Reshaping a nanobody against an MpsC domain protein

The target is the Na+-translocating membrane potential-generating system MpsC domain-containing protein from Chloroflexota, or possibly one domain of it: MTKKTRSEMEDEFSKAMIRFEKDYFGRGSVEARTYILHDMILVRLRGILTPAEQTLAESREGMLMVKDTRRQLFETARPHLVEMVRQITGARMISLHSDMSTSSGERIVVLIVDTNLSNPG

The starting binder is a nanobody, numbered sequentially along its chain: QVQLVESGGGLVQAGGSLRLSCAASGSISSIQLMGWYRQAPGKQRELVAVISSRGKTYYADSVEGRSTISSDNAKNTVYLQLSSLKPEDTAVYYCNAFVGRSSDGTPGGDYWGQGTQVTVSS

Structure prediction before any mutation:
């Protein structure tokens, strides 16, 4: 089995994260961009809010409810992300960091893995 | 799949009251947020009220003080009590639920009911 290039892993992660957003949050038309920096996988997702979330987030209190709801659901999805890292990269996920902006409709996801995924050097 | 069924809509006189209910059924793993939105003819859909699984509530300014949202978690049902109804409350009221992905593969996210008409006569 040949190892994937960094660019191939980034592309596969972007596609997988789009499906992930659809499967867990009902929003499948997001833009995803993935950057692999040594042992860190950074994913920027845009366009993630549903129409209900957009309406609710128009107020500060509603925005906080959207963020809290998304955080709770994201934690239930952690095992899927663990398996995604393993399948695409072969590495083991060590930690997961994520937050979202309701004003821009974006989520940043950072996954730390146990292996340098970039080429040595 | 997840289905939301609204009931309780109808014609009511100004100053009157109505209780809307919405029952969720199907492949439901967890309901994180349920609520009500409404859309009057020619207007954008607007928030009415939401309640979280832990009982935290939020009301749009237009119905604050005249509405109460509550839930019966054992029945996966949410209620909206509207009082002091005005003609401008006339709209289709839609139930919305934001749910987690179920173990059978049913996607998470927000789901909508078919809507129930509320008409307030002067």
């Amino acid at each position: 089995m040949t190892k994937k290039t960094r660019s191939e892993m980034e592309d596969e992660f972007s596609k997988a994260m789009i499906r992930f957003e659809k499967d867990y949050f009902g929003r499948g038309s997001v833009e995803a961009r993935t950057y692999i920096l040594h042992d860190m996988i950074l994913v920027r997702l845009r366009g993630i809010l549903t129409p209900a979330e957009q309406t609710l987030a128009e107020s500060r209190e509603g925005m906080l409810m959207v963020k809290d709801t998304r955080r709770q659901l994201f934690e239930t999805a952690r095992p899927h992300l663990v398996e995604m890292v393993r399948q695409i990269t072969g590495a083991r996920m060590i930690s997961l960091h994520s937050d979202m902006s309701t004003s821009s409709g974006e989520r940043i996801v950072v996954l730390i893995v146990d292996t340098n995924l970039s080429n040595p050097g | 799949q997840v289905q939301l069924v609204e009931s309780g809509g109808g014609l009511v006189q100004a100053g009157g009251s109505l209780r809307l209910s919405c029952a969720a059924s199907g492949s439901i793993s967890s309901i994180q947020l349920m609520g009500w939105y409404r859309q009057a003819p020619g207007k954008q859909r607007e928030l009415v009220a939401v309640i979280s699984s832990r009982g935290k509530t939020y009301y749009a300014d237009s119905v604050e003080g005249r509405s109460t949202i509550s839930s019966d978690n054992a029945k996966n049902t949410v209620y909206l009590q509207l009082s002091s109804l005005k003609p401008e409350d006339t709209a289709v009221y839609y139930c919305n639920a934001f749910v987690g992905r179920s173990s059978d593969g049913t996607p998470g996210g927000d789901y909508w009911g078919q809507g129930t008409q509320v008409t307030v006569s002067s």

The site is mostly helical. The target's Leu56, Met65, Thr69 and Leu73 offer largely nonpolar surface to the binder's CDR1, CDR2, CDR3 and framework, while CDR3 also reaches the target's Asp23 to Gly26 and Thr50. All structures and binding outcomes here are computed, with nothing measured at the bench.

Does p.Ser52Thr/p.Gly108Tyr make this a better binder? In CDR2, Ser52 grazes the target's Met65; in CDR3, Gly108 forms backbone hydrogen bonds with the target's Asp23 and Gly26. No, it is predicted to be far worse, and the starting design remains the running best. No reliable complex emerges. A ring may be hard to fit where backbones meet, but either replacement could be responsible.

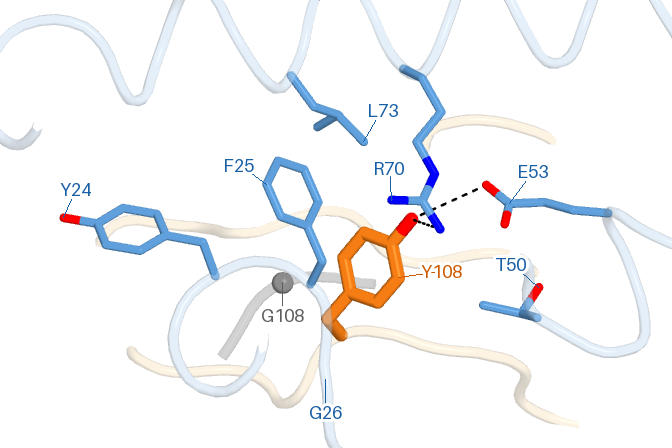
Here p.Gly108Tyr appears near the target's Tyr24, Phe25 and Gly26, with the old side chain gray, the new one orange and target residues blue. The close-ups each come from a single predicted structure, whose polar contacts are dashed; some don't hold up in repeat predictions, and the text doesn't count them.

How does p.Gly108Leu alone, at that same backbone contact, alter recognition? Predicted recognition worsens greatly, again without a trustworthy pose. This step isolates the position. Glycine has no side chain and permits unusual backbone angles, and either property may let the loop lie against the target.

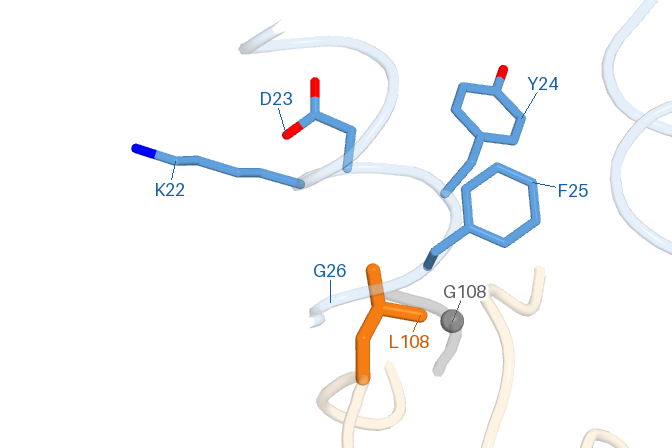
The replacement p.Gly108Leu is shown with the target's Lys22 through Gly26.

What's the binding verdict on p.Gln32Ala/p.Tyr58Phe? Gln32 in CDR1 rests against the target's Thr69 and Leu73. Tyr58 in CDR2 covers the target's Leu56, Ser59, Glu61 and Met65, hydrogen bonding to Ser59. Favorable: predicted binding is stronger, and this pair becomes the running best. Ala32 retains Leu73, Phe58 keeps the packing without the hydrogen bond, and the binder's Ser53 gains a hydrogen bond to the target's Gln72. The binder may sit more snugly, though this step cannot apportion credit.

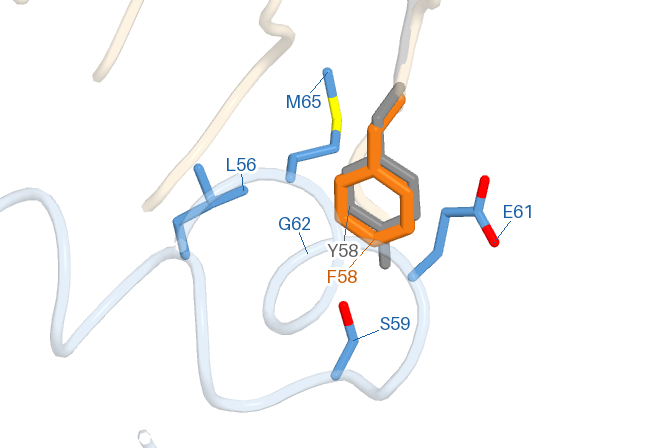
The replacement p.Tyr58Phe is shown with the target's Leu56, Ser59, Glu61 and Met65.

Does p.Val50Met/p.Gly108Asp improve the binder? Val50 in CDR2 nestles against the target's Leu56 and Met65, and Gly108 makes the backbone bonds already described. No, the prediction is much worse. Met50 loses Met65, and Asp108 bonds only to Gly26. The binder's Leu33 and Arg54 find new contacts, but Ser53 loses its bond. The result fits a need for glycine at 108, although methionine may share the blame.

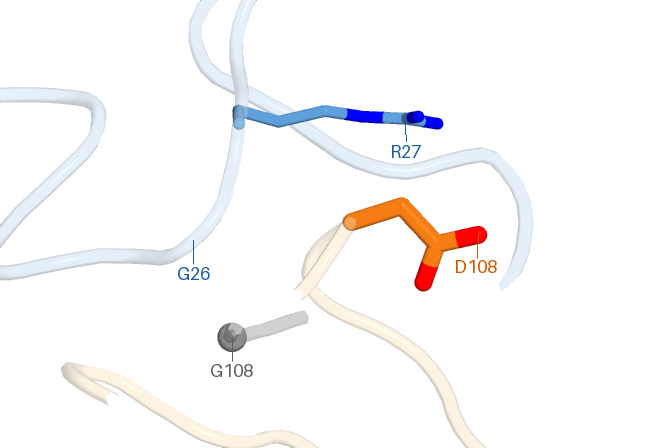
The replacement p.Gly108Asp is shown beside the target's Gly26 and Arg27, with the old binder laid onto the new pose.

How does p.Pro107Phe alter recognition, given that this CDR3 proline only brushes the target's Lys22 and Asp23? Modelled recognition worsens. Phe107 leans on Asp23, and a potentially repulsive approach between the binder's Arg54 and the target's Arg71 disappears, so the contacts do not explain the loss. Perhaps proline's rigidity helps shape the loop.

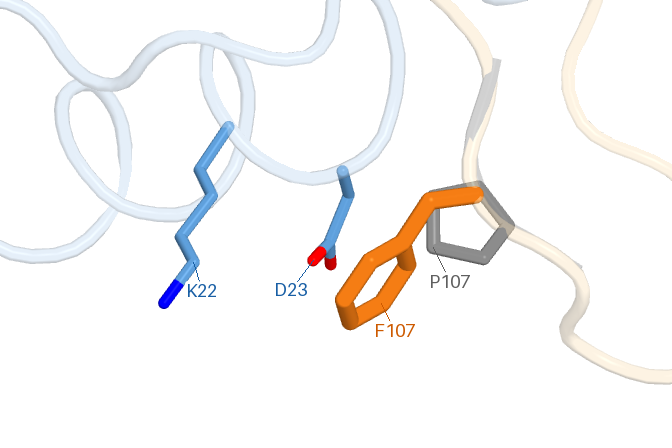
The replacement p.Pro107Phe is shown with the target's Lys22 and Asp23.

What's the verdict on p.Phe58Tyr, which returns a hydroxyl to the ring lying over the target's Leu56, Ser59, Glu61 and Met65? Indifferent: predicted binding hardly changes, and Phe58 stays. The Ser59 hydrogen bond returns while the Met65 contact goes. Since the hydroxyl matters so little, the earlier gain probably comes from Ala32.

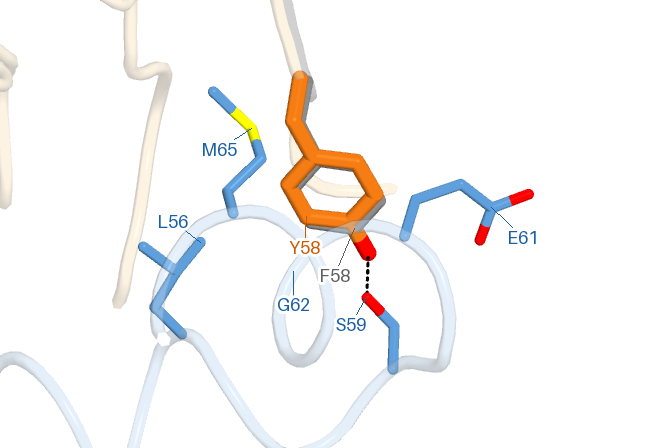
The replacement p.Phe58Tyr is shown with the target's Leu56, Ser59, Glu61 and Met65.

Does p.Ala32Leu/p.Arg101Gly make a better binder? Ala32 touches the target's Leu73, and Arg101 in CDR3 lies along the target's Asp23 and Tyr24. No, a worse one is predicted. Leu32 adds contact with Thr69, while Gly101 makes only a backbone bond to Tyr24. The binder's Phe98 also loses the target's Glu53, and Gly108 its bond to Gly26. Removing arginine may unsettle CDR3, but leucine's part cannot be separated.

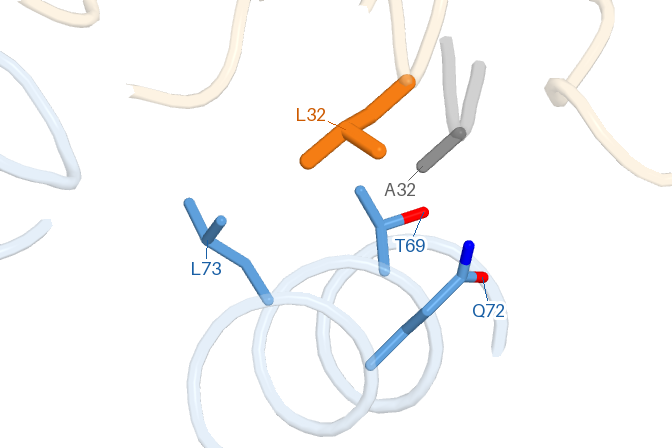
The replacement p.Ala32Leu is shown with the target's Thr69, Gln72 and Leu73.

How is recognition altered by p.Arg101Ser alone, at the residue spanning the target's Asp23 and Tyr24? It worsens sharply in the model. Ser101 keeps Tyr24 but no longer reaches Asp23. Arginine's length and positive charge probably suit this pairing of an aromatic ring and an acid.

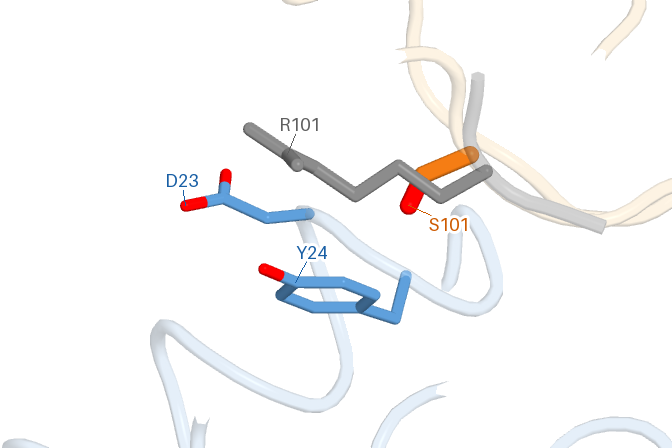
The replacement p.Arg101Ser is shown with the target's Asp23 and Tyr24.

What's the binding verdict on p.Gly109Met, where the CDR3 glycine skims the target's Tyr24, Phe25 and Gly26? Unfavorable: predicted binding is much weaker. Met109 stays in light contact with Gly26 alone. The binder's Arg101 gains a hydrogen bond to Tyr24, but Phe98 loses Glu53. A side chain here may displace the loop.

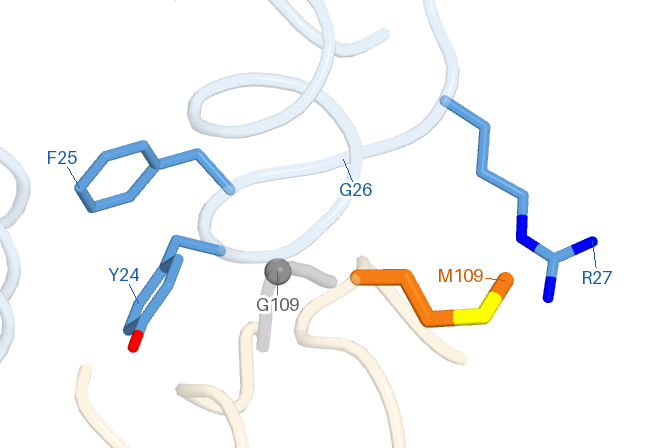
The replacement p.Gly109Met is shown with the target's Tyr24 through Arg27.

Does p.Ser52Phe/p.Arg54Ile give a better binder? Ser52 is at the edge of the target's Met65, while Arg54, also in CDR2, forms a salt bridge with the target's Asp68 and sits near its Arg71. No, the computed result is far worse, with no dependable placement. Crowding at 52 or the missing salt bridge could each contribute.

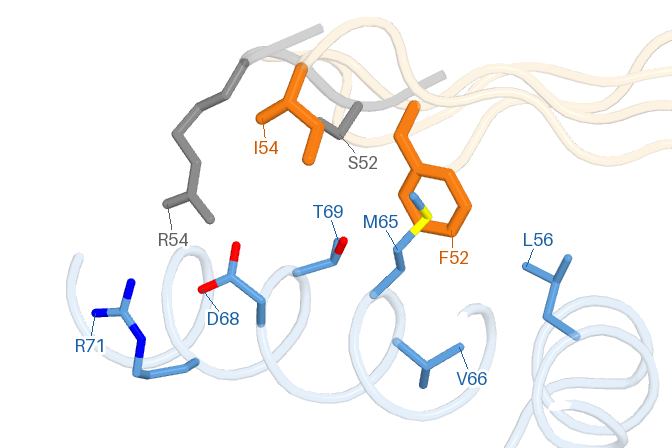
The replacements p.Ser52Phe/p.Arg54Ile are shown with the target's Met65, Asp68 and Arg71.

How does p.Arg101Phe/p.Gly109Pro alter recognition? Arg101 contacts the target's Asp23 and Tyr24, and Gly109 lightly meets Tyr24 through Gly26. Predicted recognition deteriorates severely, leaving no credible pose. Both positions have already resisted single replacements; here one loses its charge and the other its flexibility, and either might suffice.

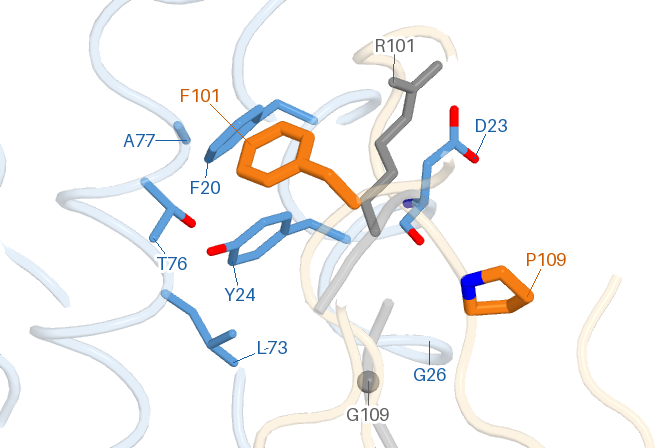
The replacements p.Arg101Phe/p.Gly109Pro are shown with the target's Asp23, Tyr24 and Gly26.

What's the verdict on p.Pro107Ile/p.Asp110Lys? Pro107 borders the target's Lys22 and Asp23, and Asp110 in CDR3 touches and hydrogen bonds to the target's Thr50. Unfavorable: expected binding is far weaker, and the model cannot settle on a complex. Losing proline may loosen the loop, or the long, positive lysine may fit poorly.

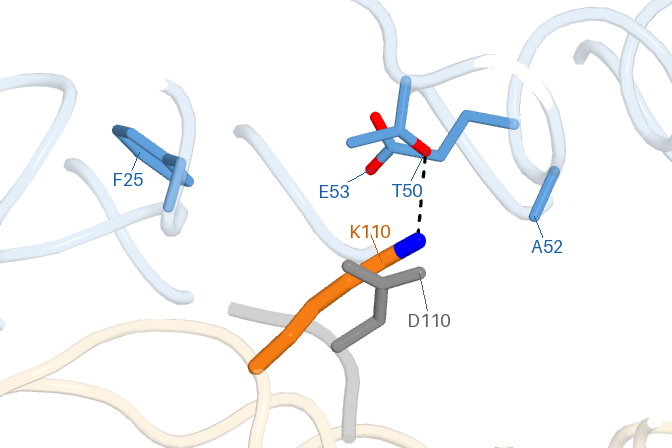
The replacement p.Asp110Lys is shown with the target's Phe25, Thr50, Ala52 and Glu53.

Does p.Arg54Tyr/p.Gly108Leu make a better binder? Arg54 pairs with the target's Asp68, and Gly108 bonds to the backbone of its Asp23 and Gly26. No, it is predicted to be much worse, with no convincing arrangement. Leu108 did this by itself earlier, so the step tells us little about Tyr54.

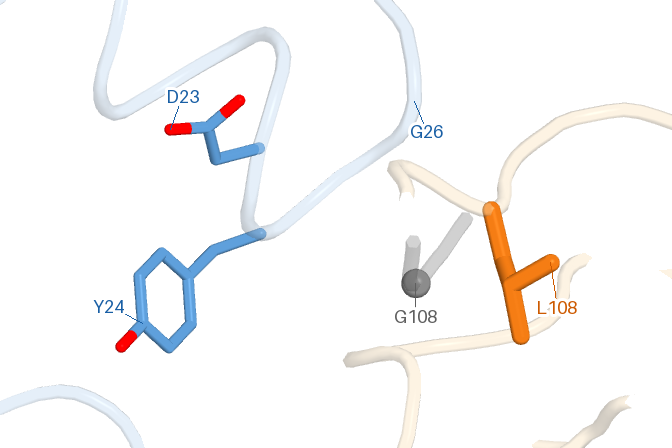
The replacement p.Gly108Leu is shown with the target's Asp23, Tyr24 and Gly26.

How does p.Phe58Leu alter recognition, replacing the ring that covers the target's Leu56, Ser59, Glu61 and Met65? Predicted recognition improves, and Leu58 joins the running best. It touches only Glu61 and Met65, so more contact is not the explanation. A smaller, flexible hydrophobic side chain may fit against the methionine more comfortably than either aromatic ring.

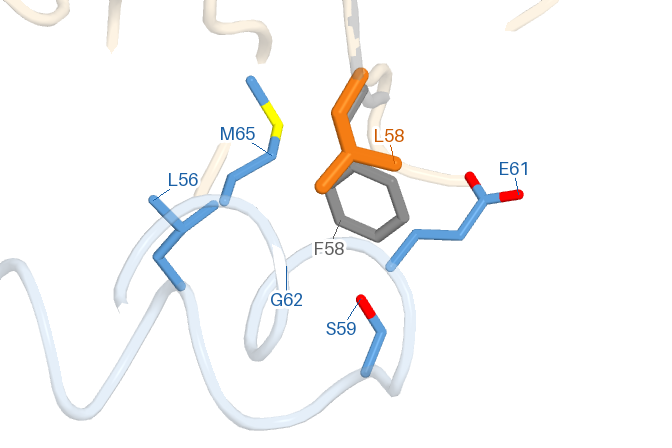
The replacement p.Phe58Leu is shown with the target's Leu56, Ser59, Glu61 and Met65.

What's the binding verdict on p.Asp110Ser, at the residue hydrogen bonded to the target's Thr50? Indifferent: the prediction shows no real change, and Asp110 is kept. Ser110 still touches Thr50 without the bond, suggesting that neither this bond nor the negative charge is essential.

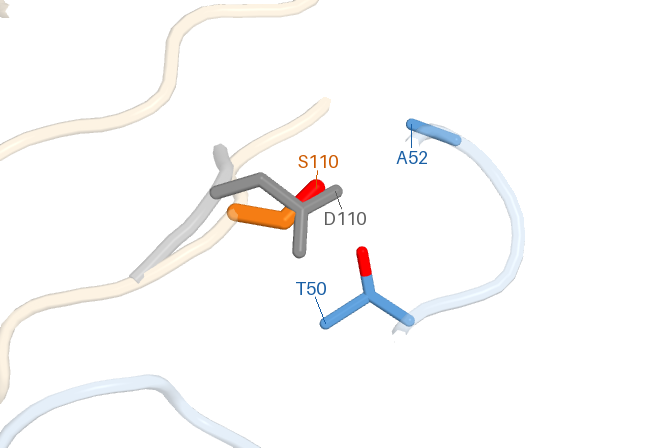
The replacement p.Asp110Ser is shown with the target's Thr50 and Ala52.

The best design overall carries p.Gln32Ala/p.Tyr58Leu and is predicted to bind better than the start, with moderate confidence in its interface: QVQLVESGGGLVQAGGSLRLSCAASGSISSIALMGWYRQAPGKQRELVAVISSRGKTLYADSVEGRSTISSDNAKNTVYLQLSSLKPEDTAVYYCNAFVGRSSDGTPGGDYWGQGTQVTVSS

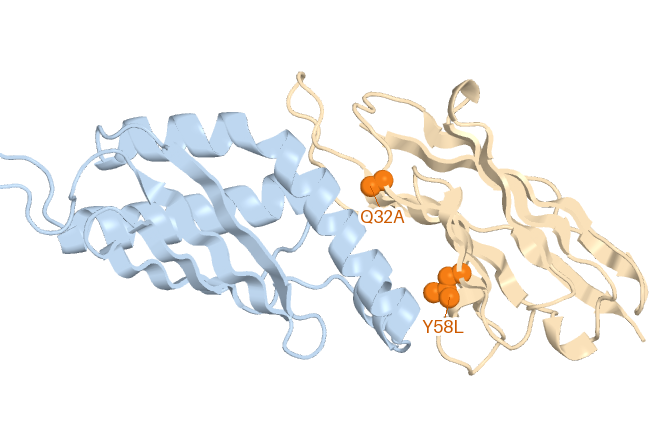
The final complex is shown with the target pale blue, the binder pale orange and the side chains that differ from the start as orange spheres.

What does this target want from a binder? The predictions favor a small residue at binder position 32, against the target's Leu73, and leucine over an aromatic ring at 58, against Glu61 and Met65. The binder's Tyr37, Leu47, Val50, Phe98 and Trp112 supply further packing along the helices, though none is tested alone, and Ser53 bonds to the target's Gln72.

In CDR3, the predictions favor Arg101, which in the final model forms a salt bridge with the target's Asp23, along with Pro107 and glycines at 108 and 109, whose backbones bond to the target's Asp23 and Tyr24. Position 110 accepts aspartate or serine. Ser52 and Arg54 are cautiously retained, having been changed only in pairs. Above all, the predictions argue against shortening Arg101 or adding side chains where the two backbones meet.